Scientist: The target is a thioesterase domain-containing protein from Rhodobacterales: MPSAPQPDRLPVAPVSAEEVERNGSGAQALIGYHLDLTGADGAGRVILDIEDRHLNRHGSLHGGIVAMMLDAAGGFAVSRASEGEGLPNVATVSLNTNYVAPARGGHRVTAVGHVTGGGRKVVFASAQLLDQDGTLLATASGVFRCIRA

The starting design is a 94-residue minibinder: MLLELLKSLSDDSVVQLKATAIFLIRNGQSKEEIVDELMDYKDNNDDVQDLFKEYGLTTDEKQKEFFRDLVDFVKENMKPDSTGEDILEILKNN

This is the structural model for those sequences.
């Protein structure tokens, strides 16, 4: 078998459920998405079980919620990658999204964000929105500013 | 030397270097603060590290001087709405 790719950085420790709880937001509470920040790959994962309240008038997941999930996934990947303790605040500077396919009510979708470059203050990330079958629904590329102590 | 090195980098690295400089210039950071962030970028980017080795920029001071030149170049060529793609376009036309 070919060698597995190695990460560009050391494996990333999972973020505890307690730390995730401390870093919740009003938008998260309003929309109802969940975070999974446990992957050793350092990804930010944002998970939503699509309900009727999330749908646009055509019965698909609202594009604004798609963008919010991609933004959060990229931002948490950046926050996890930052040096220091905890999950530092991250501000979105730019987010460019592409919508590939609609997502339907009753489906679970996951936005997966990864750091793609940058330094300590300005960090680049990508994100992909996937359904339960791994179908690509949307992509984003973003620029984030880390707020450090 | 600056333009030749930038042409040797991948397009993604050039865009990210320029975008980093542009955002920090707009945010009012000093030249040395921007250079420090570009050094952090280099420490996380194999493409830039490999290029610095190839061109003999093997000390922090030589690398910082390259980044000072990059910051000056960006300041001279940026527009109010500039993105990283502007500098890539300039490089393609030289």
């Amino acid at each position: 078998m070919p060698s597995a790719p190695q990460p560009d950085r050391l494996p990333v420790a999972p973020v505890s459920a307690e730390e995730v709880e401390r870093n919740g937001s009003g938008a998260q509470a309003l929309i109802g998405y969940h975070l999974d920040l446990t992957g050793a790959d350092g990804a930010g994962r944002v998970i939503l079980d699509i309900e009727d309240r999330h749908l646009n008038r055509h019965g698909s997941l609202h594009g604004g919620i798609v963008a919010m999930m991609l933004d959060a996934a990229g931002g948490f990947a950046v926050s996890r990658a930052s040096e220091g303790e905890g999950l530092p605040n991250v501000a979105t500077v730019s987010l460019n999204t592409n919508y590939v396919a609609p997502a339907r009510g009753g489906h679970r979708v996951t936005a997966v964000g990864h750091v793609t470059g940058g330094g300590r203050k300005v960090v680049f990330a990508s994100a992909q929105l996937l359904d339960q079958d791994g179908t690509l629904l949307a992509t984003a590329s973003g620029v984030f500013r880390c707020i450090r102590a | 030397m600056l333009l030749e090195l930038l042409k040797s980098l991948s397009d993604d690295s050039v865009v990210q270097l320029k975008a980093t400089a542009i955002f920090l210039i707009r945010n009012g950071q000093s030249k040395e603060e921007i250079v420090d962030e570009l050094m952090d970028y280099k420490d996380n980017n194999d493409d830039v590290q490999d290029l610095f080795k190839e061109y003999g920029l093997t000390t922090d001071e030589k690398q910082k001087e390259f980044f000072r030149d990059l910051v000056d170049f960006v300041k001279e060529n940026m527009k109010p709405d500039s993105t990283g793609e502007d500098i890539l376009e300039i490089l393609k036309n030289n």

How does it sit on the target?

Colleague: It has no placement reliable enough to describe. All structures and changes in binding here are computed predictions, not measurements.

Scientist: What happens with N27S+E37D?

Colleague: The pair is predicted to weaken binding, so the start remains the incumbent. It shortens side chains in the binder's second and third helices, but neither design docks convincingly, so contacts cannot explain the difference.

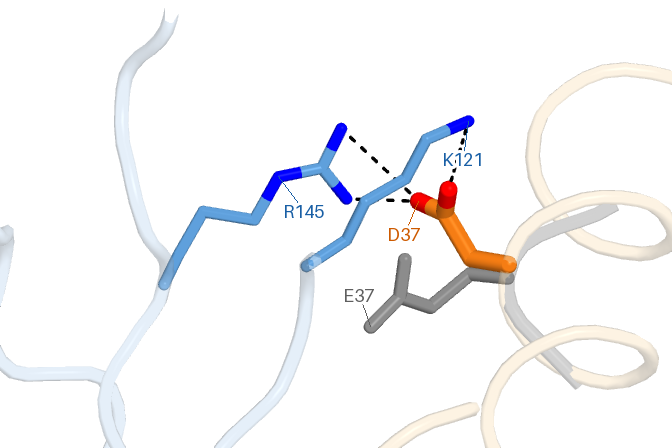
E37D near target Lys121 and Arg145, with the old binder laid onto the new pose, the old side chain gray, the new one orange and target residues blue. Only one of the repeated predictions is pictured each time, with dashes for its possible hydrogen bonds; a bond that most other predictions lack is treated as absent in the text.

Scientist: And A19E, in helix 2?

Colleague: It is predicted to strengthen binding greatly and becomes the incumbent. The binder now settles against the target's strands and the loop from Gly118 to Lys121. Binder Glu19 rests on target Phe124, perhaps because its methylene groups reach a ring that alanine cannot. With no trustworthy earlier pose, that is only an inference.

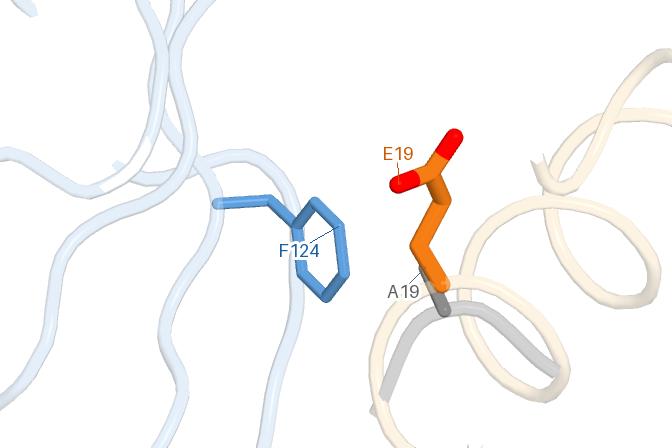
A19E beside target Phe124.

Scientist: What does E19M+E37R do from there?

Colleague: It is predicted to weaken binding sharply, and the defined pose disappears. In the incumbent, Glu19 meets target Phe124, while Glu37 in helix 3 lies against target Gly119 and Lys121 and hydrogen-bonds to the backbone of Arg120, Lys121 and Val122. A carboxylate suits backbone NH groups in a basic loop. Arginine cannot accept those bonds, a likely cause, though Met19 may contribute.

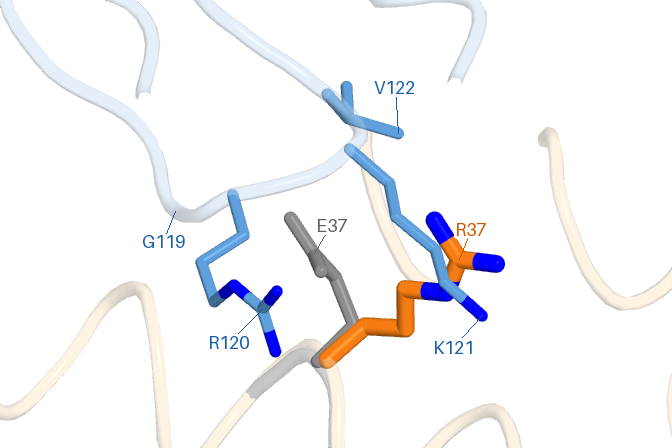
E37R laid onto the earlier pose, with target Gly119, Arg120, Lys121 and Val122.

Scientist: How about E37V alone?

Colleague: This substitution is predicted to weaken binding, so Glu37 stays. Valine touches target Lys121 and Val122, but its side chain cannot hydrogen-bond. The pose shifts, and binder Asp40 takes up bonds to the backbone of target Arg120 and Lys121. Meanwhile, binder Phe23 loses target Arg145, and binder Asn44 loses its bond to target Gly118. The loop seems to recruit another carboxylate at a cost elsewhere.

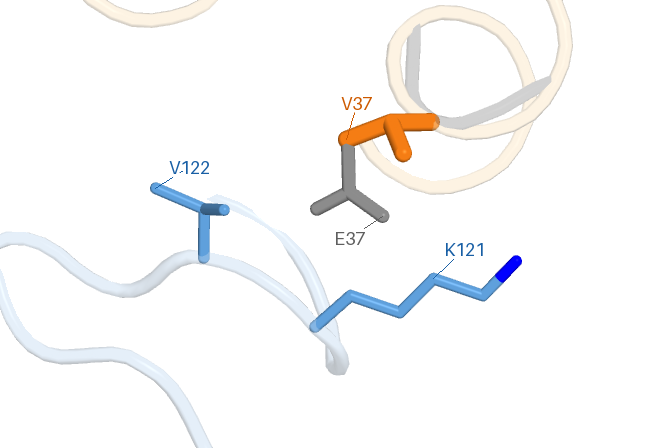
E37V with target Lys121 and Val122, the old binder laid onto the new pose.

Scientist: What about Y41F, further along helix 3?

Colleague: Removing that hydroxyl is predicted to weaken binding, and Tyr41 is kept. Both rings lie against target Gly118, so the contacts leave the preference unexplained.

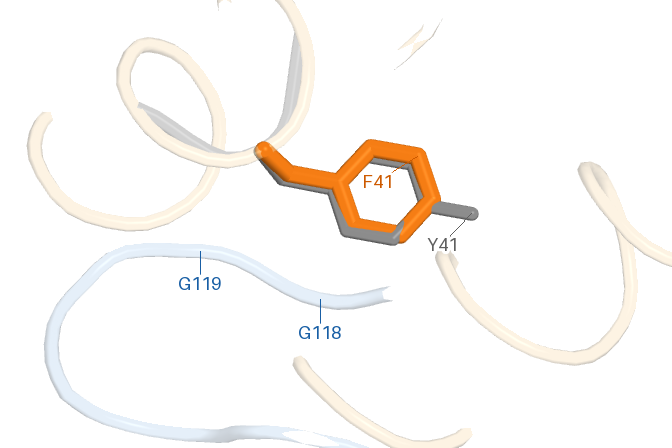
Y41F beside target Gly118 and Gly119.

Scientist: Suppose the step is Q16I+N27W, both in helix 2.

Colleague: Binding is predicted to weaken greatly, and the incumbent stands. Its Gln16 leans on target Phe124 and its Asn27 grazes target Arg145, whereas the variant cannot be placed reliably. Branching at 16 or bulk at 27 might fit poorly, but their effects cannot be separated.

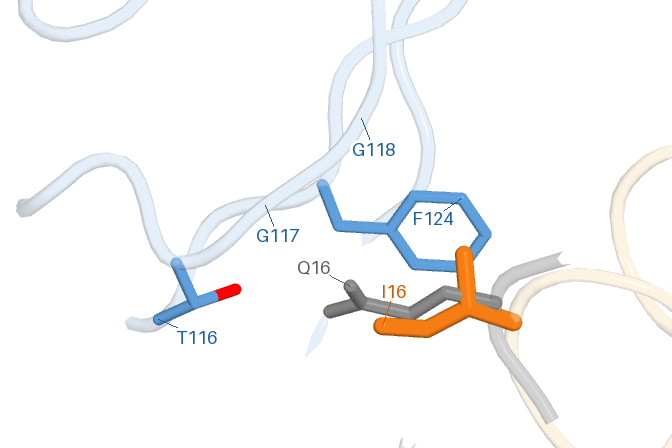
Q16I with target Thr116, Gly117, Gly118 and Phe124.

Scientist: And N27E+D47E?

Colleague: This pair is predicted to strengthen binding, and both substitutions carry forward. Where Asn27 only brushes target Arg145, the longer, negatively charged Glu27 forms a salt bridge. Binder Gln29 also gains a hydrogen bond to target Lys121, while binder Asp40 loses contact with target Gly119. Position 47, in helix 4, has no lasting target contact either way, so the bridge is the likelier explanation, though it is not tested alone.

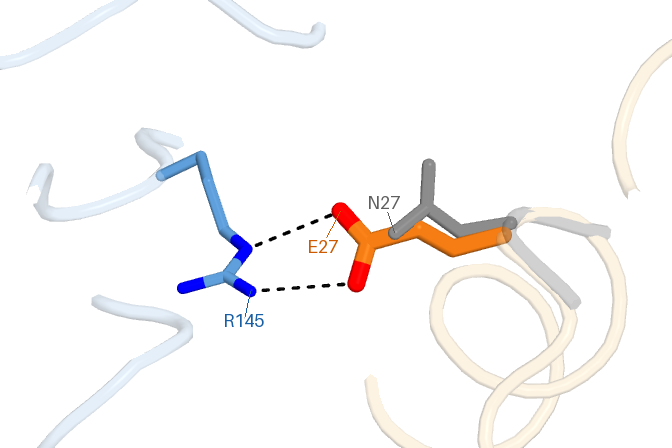
N27E beside target Arg145.

Scientist: How does T20L+D46P fare?

Colleague: It is predicted to weaken binding severely and is dropped, having no dependable pose. The incumbent's Thr20, in helix 2, sits against target Val122, where leucine may be too large. Binder Asp46 makes no persistent target contact, but proline could disturb helix 4. Either might be responsible.

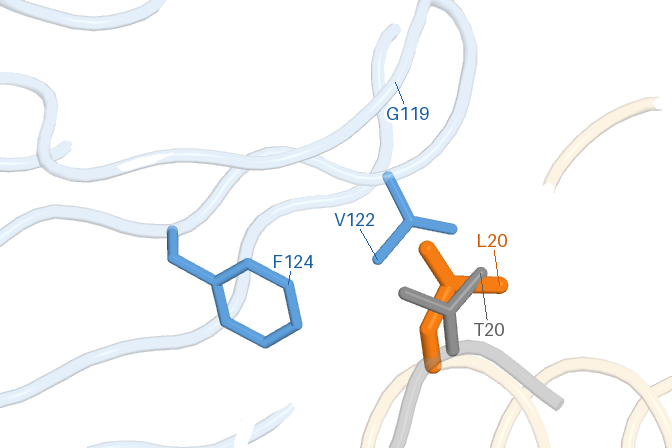
T20L with target Gly119, Val122 and Phe124.

Scientist: What comes of D12E+F23V, in helix 2?

Colleague: Together they are predicted to strengthen binding, giving a new incumbent. Val23 keeps phenylalanine's hydrophobic contacts with target Val93 and Val122 but gives up target Arg145, which binder Glu27 now lies against as well as bridging. The smaller side chain may leave that pair more room. Glu12 just reaches target Thr116, where Asp12 has no regular partner, so neither substitution earns sole credit.

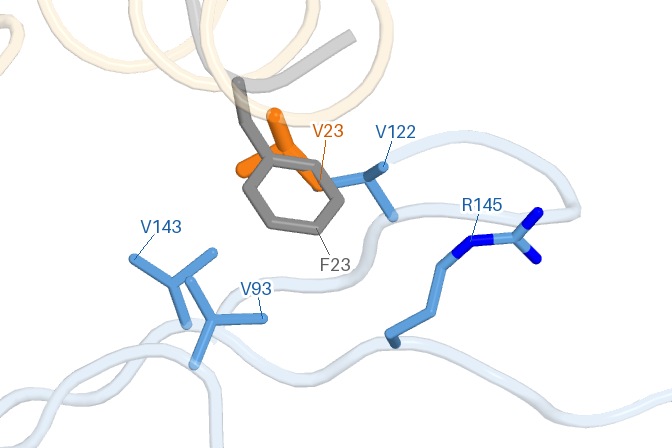
F23V with target Val93, Val122, Val143 and Arg145.

Scientist: What about E27D+N44E?

Colleague: That step is predicted to weaken binding and is not kept. Asp27 retains the salt bridge to target Arg145 but loses the packing. In helix 3, Glu44 only skims target Gly118, whose backbone Asn44 hydrogen-bonds. Reach at 27 and an amide at 44 may both matter.

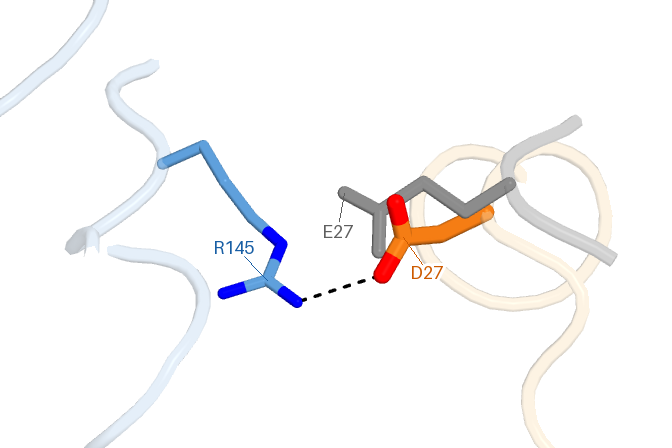
E27D beside target Arg145.

Scientist: And E12H+E37Y?

Colleague: They are predicted to weaken binding greatly, so the incumbent holds. The variant finds no clear seat. Glu12 has only a glancing contact with target Thr116, while Glu37 bonds to the target backbone from Arg120 to Val122. Trading that carboxylate for a bulky ring is the more plausible cause, though His12 cannot be excluded.

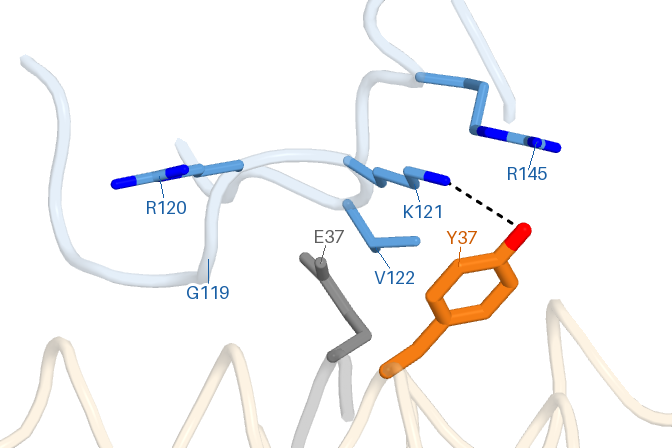
E37Y with target Gly119, Arg120, Lys121, Val122 and Arg145.

Scientist: What does the charge reversal D46K do?

Colleague: Predicted binding is essentially unchanged, and Asp46 stays. Neither side chain holds a contact with the target, which probably explains why either charge is tolerated here in helix 4.

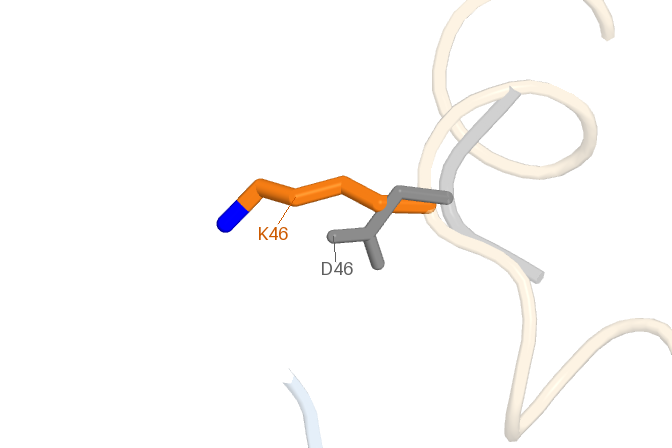
D46K, with no target residue close enough to draw.

Scientist: How about E37R+D40H?

Colleague: The combination is predicted to weaken binding sharply and is set aside. No credible pose remains. It removes two helix 3 acids: Glu37, which bonds to the target loop, and Asp40, which rests against target Arg120. Asp40 can no longer stand in as it does with E37V, and the basic loop may repel arginine.

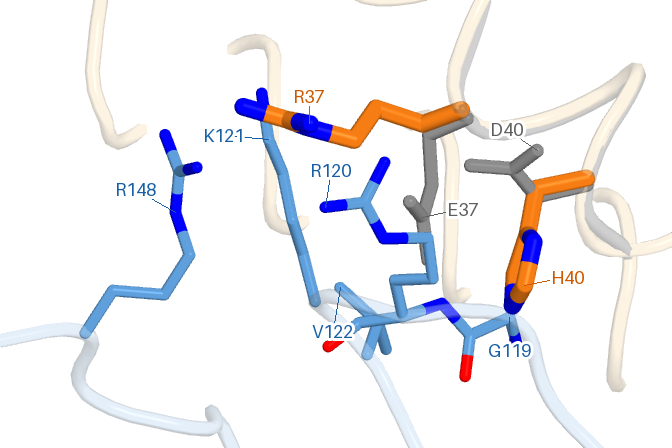
E37R+D40H laid onto the earlier pose, with target Gly119 through Val122 and Arg148.

Scientist: And E37F+D40E at the same positions?

Colleague: Again binding is predicted to weaken greatly, with no settled pose and no change of incumbent. Phenylalanine cannot replace Glu37's hydrogen bonds. Keeping an acid at 40, where aspartate meets target Arg120, is not enough in this pairing, and its extra length might itself hurt.

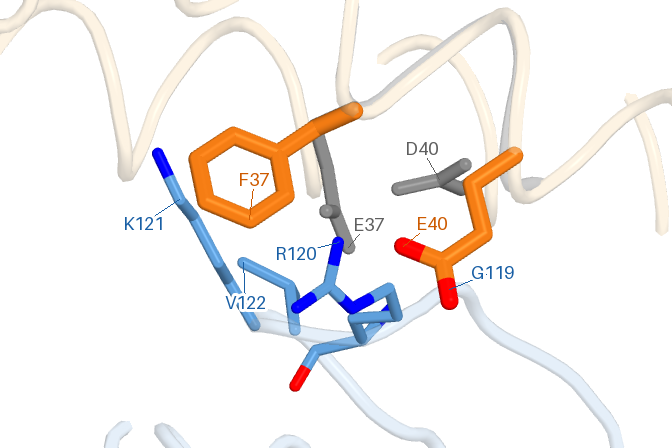
E37F+D40E laid onto the earlier pose, with target Gly119 through Val122.

Scientist: Back in helix 2, what about Q16S+T20W?

Colleague: This step is predicted to weaken binding severely, and it is discarded. The binder's placement becomes uncertain. Serine may be too short for Gln16's contact with target Phe124, and tryptophan too large for Thr20's place against target Val122. Both enlargements at 20 fare badly, but each comes with another substitution.

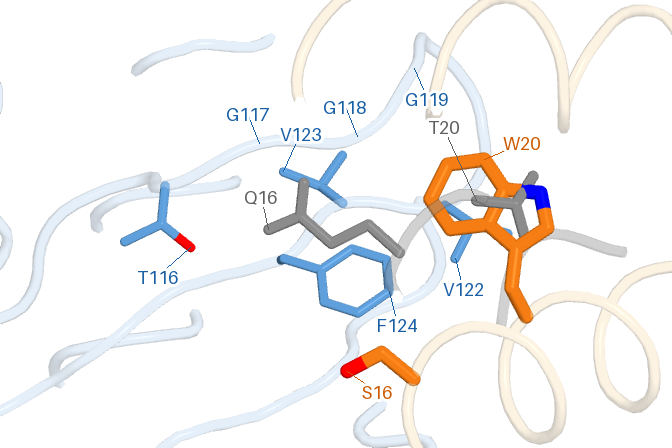
Q16S+T20W with target Thr116 through Gly119 and Val122 through Phe124.

Scientist: What does Q16Y do alone?

Colleague: It is predicted to weaken binding greatly, so Gln16 remains. Tyrosine still meets target Phe124 and adds a hydrogen bond to target Thr116, but binder Asn44 loses its bond to the backbone of target Gly118. The ring may disturb the neighboring fit, although the contacts hardly account for so large a drop.

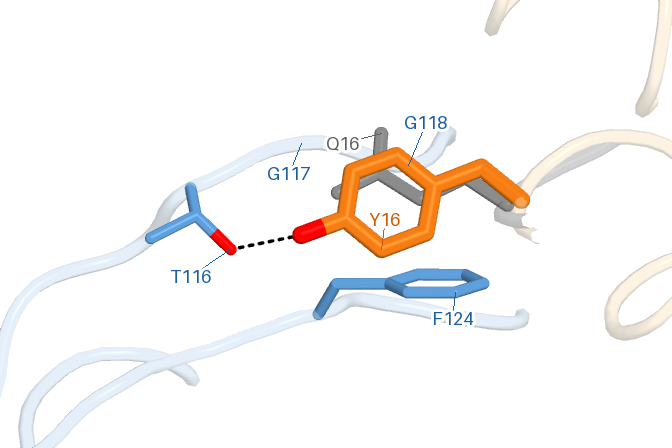
Q16Y with target Thr116, Gly117, Gly118 and Phe124.

Scientist: Which design ranks highest overall?

Colleague: The one carrying D12E+A19E+F23V+N27E+D47E, which has a confidently modelled interface and is predicted to bind far more strongly than the start: MLLELLKSLSDESVVQLKETAIVLIREGQSKEEIVDELMDYKDNNDEVQDLFKEYGLTTDEKQKEFFRDLVDFVKENMKPDSTGEDILEILKNN

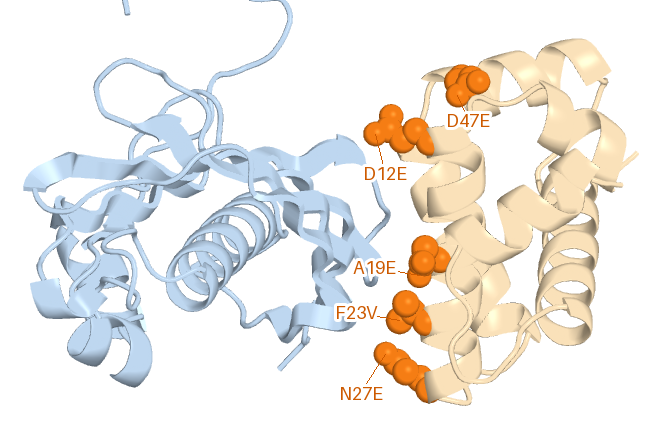
The final complex, with the target pale blue, the binder pale orange and side chains that differ from the start as orange spheres.

Scientist: So what does this target want from a binder?

Colleague: The predictions favor one helix covering its strands and another holding its loop. On helix 2, that means Gln16 and Glu19 against target Phe124, Thr20 and Leu24 against target Val122, a compact hydrophobic Val23 against target Val93 and Val122, and a long acid, Glu27, at target Arg145. Between the helices, Gln29 offers a hydrogen bond to target Lys121.

On helix 3, they favor Glu37 bonding to the target backbone from Arg120 to Val122, supported by Asp40 at target Arg120 and by Tyr41 and Asn44 at target Gly118.

They disfavor replacing Glu37, putting tyrosine at 16 or removing Tyr41's hydroxyl. With less certainty, since the substitutions come in pairs, they also argue against bulk at 20, a shorter or bulky residue at 27, an acid at 44 and proline at 46.